Scientist: The target is a YCII-related domain-containing protein, with this sequence: MTQYLLSVNQPDGPPPPSVDLGKVMRDVNVVIAEMKASGAWVFNGGLHPASTATVLRLQAGDVLITDGPYAEGKEHVGGLCIINAPDLDAALEWGRKLARAISLPIEVRPFQEEAED

The starting minibinder is: SALSKLPRETRRDNAGVLRLIIAQLRKLPPRKAPLRYYIQMIAAMMERLGVPDELREKIKRLEKAVDKKANREVLEEVIRAAEEFLRQLEAAD

This is the structural model for those sequences.
Amino acid sequence: MTQYLLSVNQPDGPPPPSVDLGKVMRDVNVVIAEMKASGAWVFNGGLHPASTATVLRLQAGDVLITDGPYAEGKEHVGGLCIINAPDLDAALEWGRKLARAISLPIEVRPFQEEAED
Amino acid sequence: SALSKLPRETRRDNAGVLRLIIAQLRKLPPRKAPLRYYIQMIAAMMERLGVPDELREKIKRLEKAVDKKANREVLEEVIRAAEEFLRQLEAAD
């Protein structure tokens, strides 16, 4: 079993009015419930817009604090889910279900294994 | 009015999202509050749910006010408008 990060990338602005957010939320909750029933679920959460981010950076011996997201561009991570899966193919199947529910790109990345005692 | 034209499940789901947006807006710290973002989401949800013209125009005015300055008074007015709309939706049930 390996942990995988599934992250949703979204445009910085709110979704267009044509998007049925009620259906999106319900469909996502169905996928999350399936993850929990199968024992794959570890954590999930939505994020506030990237404009709420703060970057701390060491520069010339001081920690500088700046508003805004680190990454440049018009799309940022808007939510994430952490799962246990036996392999990448199993993790990608969860990613497919989320992609269908949200209609936004889902990035799937494996966690590094923790060091043994 | 348009308030009763959506299927019951769709109306309930989207009213639930609107309640969640209000809850998120109330919890954000003032200095980091993305008021324009959440006002746009509230406006979109109200349009989907069939908002009356008076409340629609009020939300649009508040959206412009946020562009000039972000403050607690604008936040509270947005919340009050959205809560009034939710009461109208509940009364139509």
């Amino acid at each position: 079993m390996t942990q995988y990060l599934l992250s949703v990338n979204q445009p910085d602005g709110p979704p267009p009015p044509s998007v049925d957010l009620g259906k999106v939320m319900r469909d996502v909750n169905v996928v999350i419930a399936e993850m929990k029933a199968s024992g794959a679920w570890v954590f999930n959460g939505g994020l506030h817009p990237a404009s709420t981010a703060t970057v701390l950076r060491l520069q010339a011996g001081d920690v500088l604090i700046t508003d805004g997201p680190y990454a440049e561009g018009k799309e940022h991570v808007g939510g994430l889910c952490i799962i246990n899966a036996p392999d990448l193919d199993a993790a990608l199947e969860w990613g497919r279900k989320l992609a269908r529910a949200i209609s936004l790109p889902i990035e799937v990345r494996p966690f590094q294994e923790e060091a043994e005692d | 009015s348009a308030l009763s034209k959506l299927p019951r499940e769709t109306r309930r789901d989207n009213a639930g999202v609107l309640r969640l947006i209000i809850a998120q807006l109330r919890k954000l710290p003032p200095r980091k509050a993305p008021l324009r973002y959440y006002i746009q989401m509230i406006a979109a949800m109200m349009e989907r749910l069939g908002v009356p013209d008076e409340l629609r125009e009020k939300i649009k005015r508040l959206e412009k006010a946020v562009d000039k300055k972000a403050n607690r008074e604008v936040l509270e007015e947005v919340i009050r408008a959205a809560e009034e709309f939710l009461r109208q939706l509940e009364a139509a049930d």

All structures here, and every gain, loss or neutral effect, are computational estimates rather than measurements.

What happens to binding when the binder carries Y38V+A44K+M45I+R48Q?

Colleague: It probably deteriorates sharply, and no reliable bound structure emerges. All four edits lie in helix 2. They remove Tyr38's hydrogen bond to target His48 and Arg48's salt bridge to target Asp20, and alter the side chains against target Pro17 and Leu21. The blame can't be apportioned.

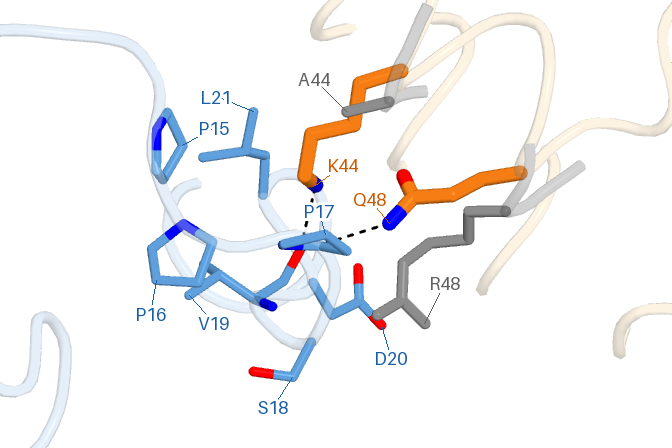
R48Q and A44K near target Pro17, Asp20 and Leu21, with old side chains gray, new ones orange and target residues blue. Only one of the repeated predictions is pictured each time, with dashes for its possible hydrogen bonds; the text counts only contacts that most of the models share.

Scientist: Does V17M+A44L improve or worsen binding?

Colleague: It's predicted to worsen it. Met17, in helix 1, still meets target Leu21 and Met25, and Leu44 still meets target Pro17, but binder Gln24 loses target His48. The extra bulk finds no new partners and may shift the fit.

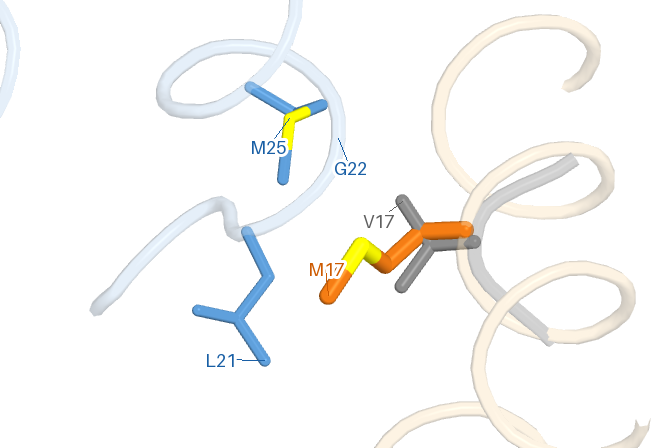
V17M beside target Leu21, Gly22 and Met25.

Scientist: Is the interaction likely to be reinforced by V17D+K32E+Y38F+R48Q?

Colleague: No, likely badly undermined, leaving the pose uncertain. Asp17 puts a charge where valine met hydrophobic target residues, plausibly a costly swap. Phe38 also lacks tyrosine's hydrogen-bonding hydroxyl, and Gln48 lacks arginine's charge. Binder Lys32 had no lasting contact.

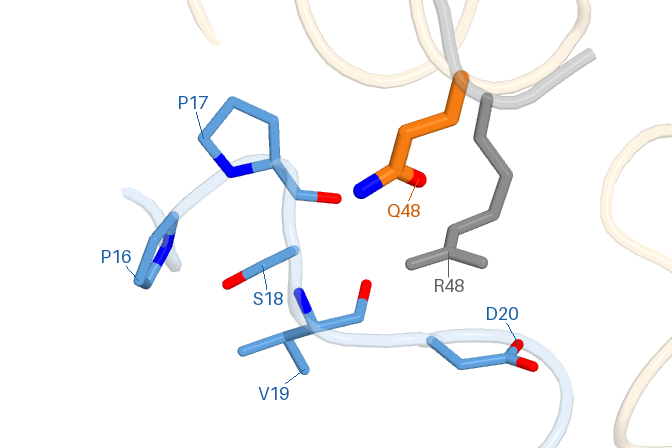
R48Q near target Pro17 to Asp20, with the variant laid onto the earlier design's pose.

Scientist: Does L20I+L28F+K32L+Y37S make the binder stickier?

Colleague: No, far less sticky in the prediction, with no dependable placement. Binder Tyr37, in helix 2, lay against target Gly13, Pro14 and Pro49, a surface too broad for serine. That's one suspect, though Ile20 also reshapes the side chain facing target Met25.

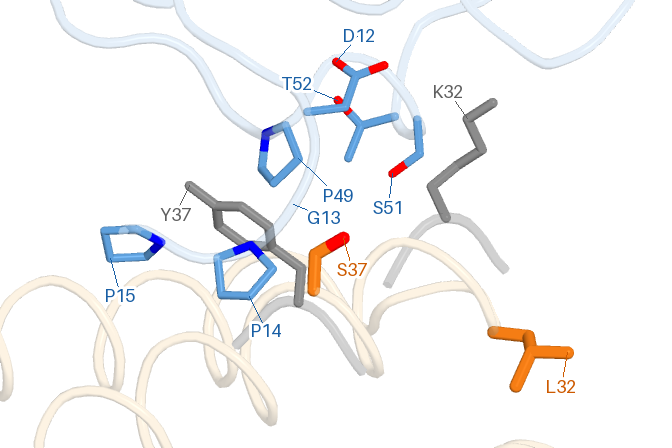
Y37S and K32L near target Gly13, Pro14, Pro49 and Thr52.

Scientist: Would E9Q+L28V count as affinity-maturing?

Colleague: Yes, predicted affinity rises, and this becomes the current lead. In helix 1, Gln9 gives up glutamate's salt bridge and only grazes target Arg26. Val28, in a loop, brushes target His48 as leucine did, plus Thr52. These contacts don't explain the gain, but that salt bridge seems dispensable.

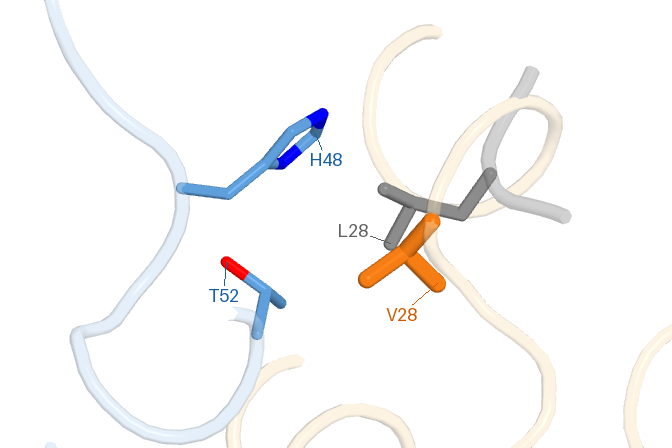
L28V beside target His48 and Thr52.

Scientist: Does N14M+R48M bind better or worse than the current lead?

Colleague: Much worse, by prediction, and no trustworthy complex forms. Asn14, in helix 1, hydrogen-bonded to target Asp20 and the Gly22 backbone, and Arg48 to the backbone of target Pro17 and Val19. Methionine can't replace those bonds at either position.

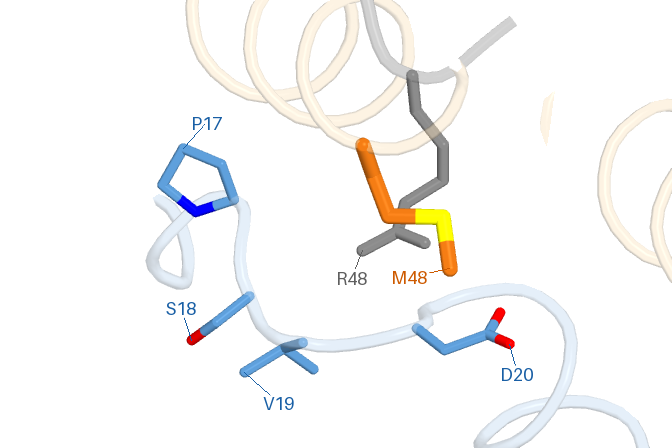
R48M beside target Pro17, Ser18, Val19 and Asp20.

Scientist: What happens with Q24E+R31D+Y37N+R48Y?

Colleague: Binding probably falls steeply, with the pose unresolved. The binder's loop residue Arg31 formed a salt bridge with target Asp67, which aspartate could repel. Tyr37's ring and Arg48's guanidinium go too, and Glu24 brings a charge toward target His48, so several causes are possible.

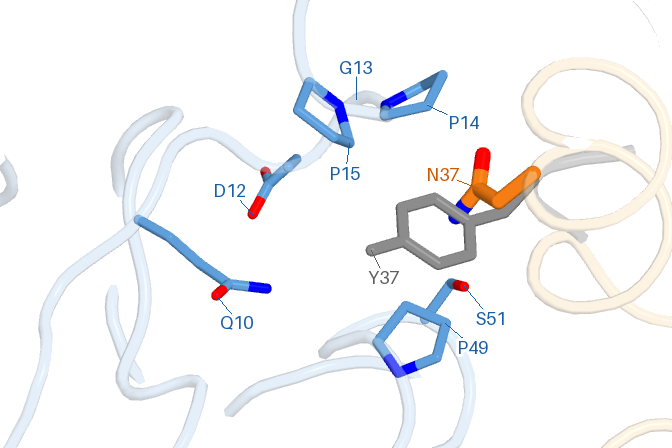
Y37N near target Gly13, Pro14 and Pro49, with the variant laid onto the earlier design's pose.

Scientist: Can you tell me whether L20F+Q24L+R31K+A33G helps or hurts?

Colleague: Neither; it looks neutral in the model, so the lead stays. Phe20 and Leu24 keep their target partners, Met25 and His48, and Gly33 still skims Ser51. Lys31 loses arginine's bonds to target Ser51, Thr52 and Asp67, while binder Tyr37 gains a hydrogen bond to target Gln10. Gains and losses may cancel.

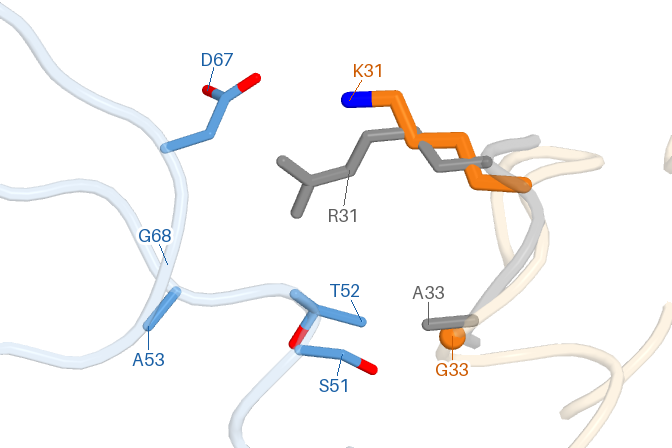
R31K and A33G near target Ser51, Thr52 and Asp67.

Scientist: Is Y37L+M41Y likely to reinforce the interaction?

Colleague: No, it likely undermines it severely, and the binder has no convincing placement. Leucine lacks Tyr37's flat face for the target's prolines. One helical turn along, tyrosine may be too bulky where flexible Met41 fitted against target Pro14 and Pro15.

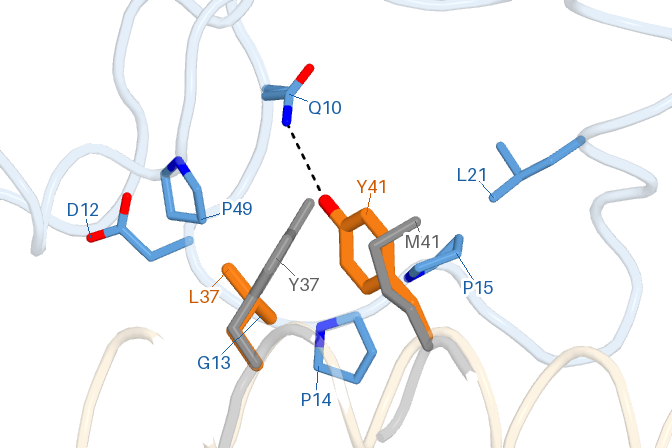
Y37L and M41Y near target Pro14, Pro15 and Pro49.

Scientist: Does L3I+P34L+R48F+N71D make it stickier?

Colleague: Yes, predicted to be stickier, and it becomes the current lead. Phe48 trades arginine's hydrogen bonds for packing along the target loop from Pro17 to Asp20. Leu34, in helix 2, reaches target His48, Pro49 and Thr52, where proline met Ser51 and Thr52. Binder Ile3 and Asp71 make no lasting contact. Broader packing may explain the gain, which comes despite binder Arg31 losing its salt bridge, but no edit is isolated.

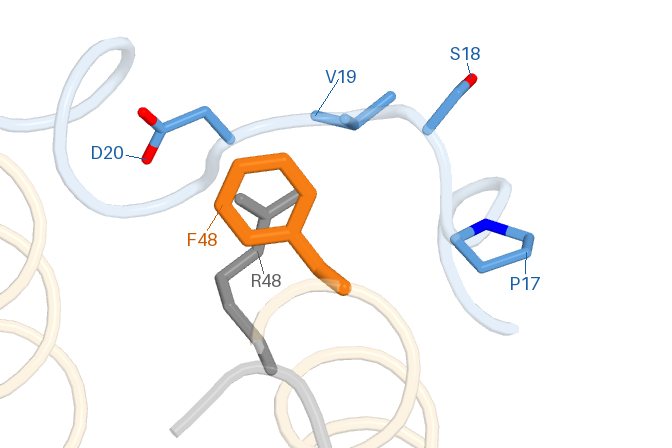
R48F beside target Pro17, Ser18, Val19 and Asp20.

Scientist: Would T10E+F48K mature affinity?

Colleague: No, predicted affinity erodes greatly. Binder Thr10 only brushed target Asp20, and glutamate now sets a like charge beside it. Lys48 touches the same loop as phenylalanine, but without a flat ring, and binder Met41 loses target Pro15. Repulsion and poorer packing could both contribute.

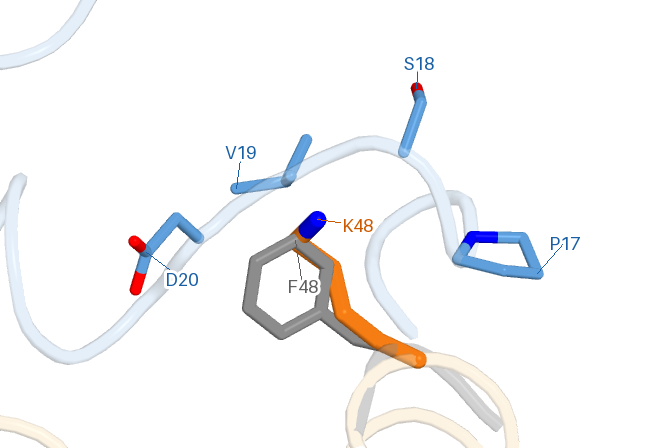
F48K beside target Pro17, Ser18, Val19 and Asp20.

Scientist: Tell me whether D13N+V17L+Y37W+A44L does better or worse than the current lead.

Colleague: Far worse, according to the prediction. Asn13, in helix 1, forfeits aspartate's salt bridge to target Arg26. Trp37 keeps target Pro49, and both leucines touch more of the target, yet binder Tyr38 loses its hydrogen bond to target His48, and Gln40 loses target Pro14. The larger side chains may be displacing their neighbours.

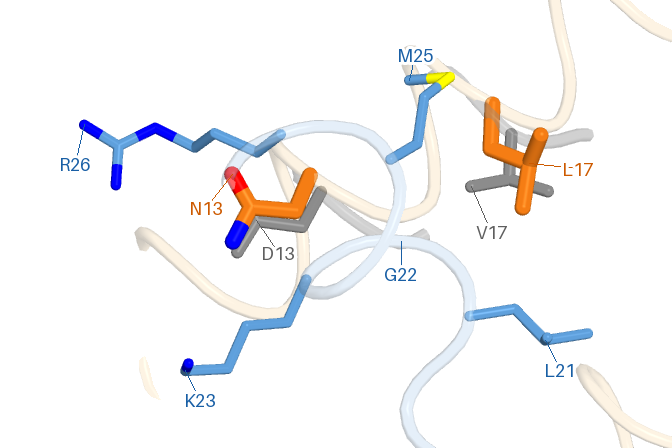
D13N and V17L near target Leu21, Gly22, Met25 and Arg26.

Scientist: What happens when the binder carries L20F+V78I?

Colleague: Binding probably improves, making this the current lead. Phe20, in helix 1, rests on target Met25 as leucine did, and aromatic rings often pair well with methionine. Ile78, in helix 4, has no lasting target contact. L20F also appeared in the earlier neutral variant, so its own share is uncertain.

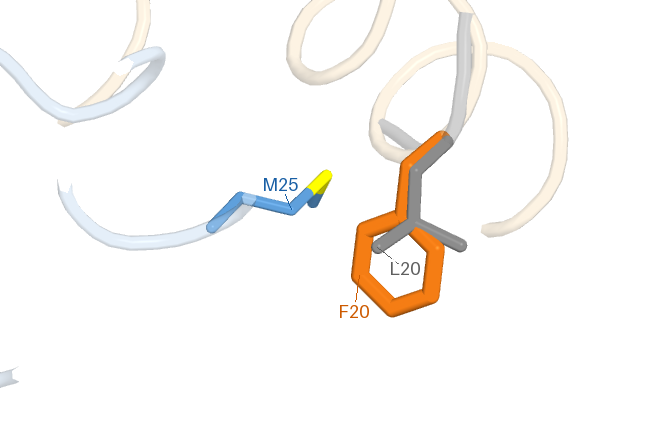
L20F beside target Met25.

Scientist: Does R31H+Y37I+E47F+F48A improve or worsen binding?

Colleague: It's expected to worsen it greatly, with no credible bound arrangement. Alanine can't cover the target loop as Phe48 did, and Ile37 removes the ring against target Pro49. Binder Glu47's contact with target Pro17 is also at stake, whereas Arg31 was by now only marginally involved.

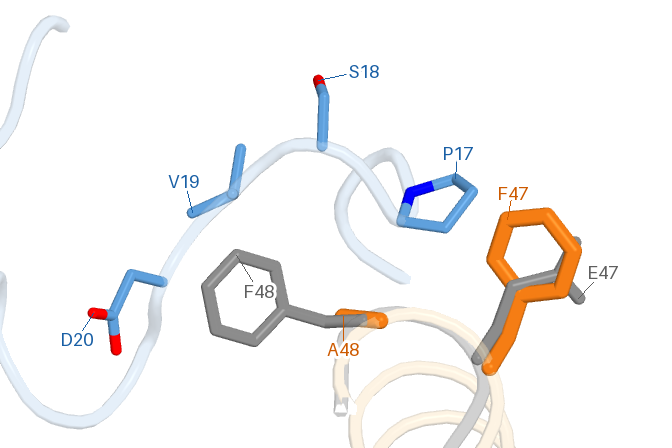
F48A and E47F near target Pro17 to Asp20, with the variant laid onto the earlier design's pose.

Scientist: Is the interaction likely to be reinforced by L34F+Q40H?

Colleague: No, likely left as is, and the lead stays. Phe34 meets target His48 and Thr52 just as leucine does, suggesting room for either. His40 only skims target Pro14, where glutamine sat closer, and binder Met45 loses target Leu21, at no evident net cost.

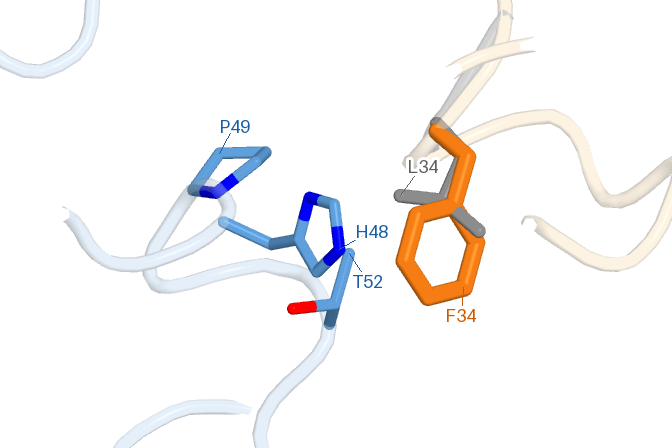
L34F near target His48, Pro49 and Thr52.

Scientist: Does R31N+L34N make the binder stickier?

Colleague: No, much less sticky in the model. Asn31 loses arginine's faint touch on target Ser51 and Thr52, while Asn34 keeps Thr52 but loses His48. Binder Ala33 and Ala44 lose contacts too, although Asn14 and Tyr37 gain some. Since proline, leucine and phenylalanine are tolerated at binder position 34, a polar side chain there may be the problem.

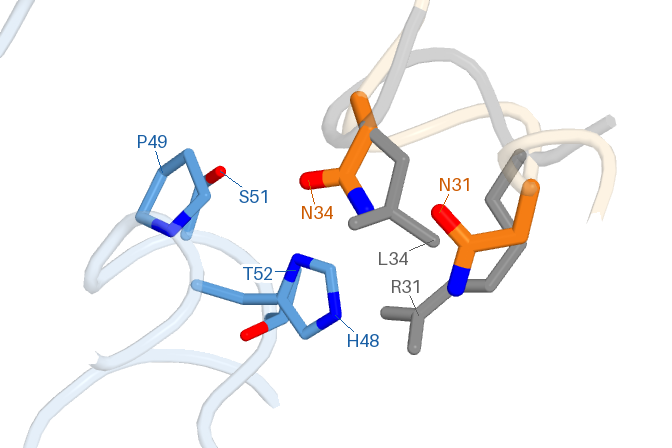
L34N and R31N near target His48, Ser51 and Thr52.

Scientist: Which design comes out best overall?

Colleague: The one combining E9Q+L28V, L3I+P34L+R48F+N71D and L20F+V78I. It has a confidently modelled interface and is predicted to bind far better than the start. Its sequence is: SAISKLPRQTRRDNAGVLRFIIAQLRKVPPRKALLRYYIQMIAAMMEFLGVPDELREKIKRLEKAVDKKADREVLEEIIRAAEEFLRQLEAAD

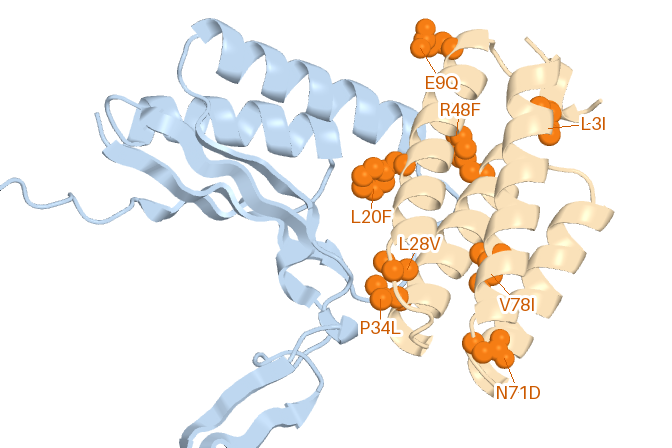
The whole final complex, with the target pale blue, the binder pale orange and side chains that differ from the start as orange spheres.

Scientist: So what does this target want from a binder?

Colleague: The predictions favor close, largely nonpolar packing from two helices, with a few polar anchors. On helix 1, that means Asp13 paired with target Arg26, Asn14 hydrogen-bonding to target Asp20 and Gly22, compact Val17 against target Leu21 and Met25, and Phe20 on Met25.

On helix 2, they favor leucine or phenylalanine at 34 against target His48 and Thr52, Tyr37 on target Pro49, Tyr38 hydrogen-bonding to His48, a small Ala44 by target Pro15, and Phe48 along the target's Pro17 to Asp20 loop. Arginine also serves at 48, whereas variants with glutamine, methionine, tyrosine, lysine or alanine there fare poorly.

They disfavor replacing binder Tyr37, enlarging 17 and 44, putting a polar residue at 34, or adding negative charge at 10 or 17. Every variant combines edits, so these preferences are inferences about individual positions.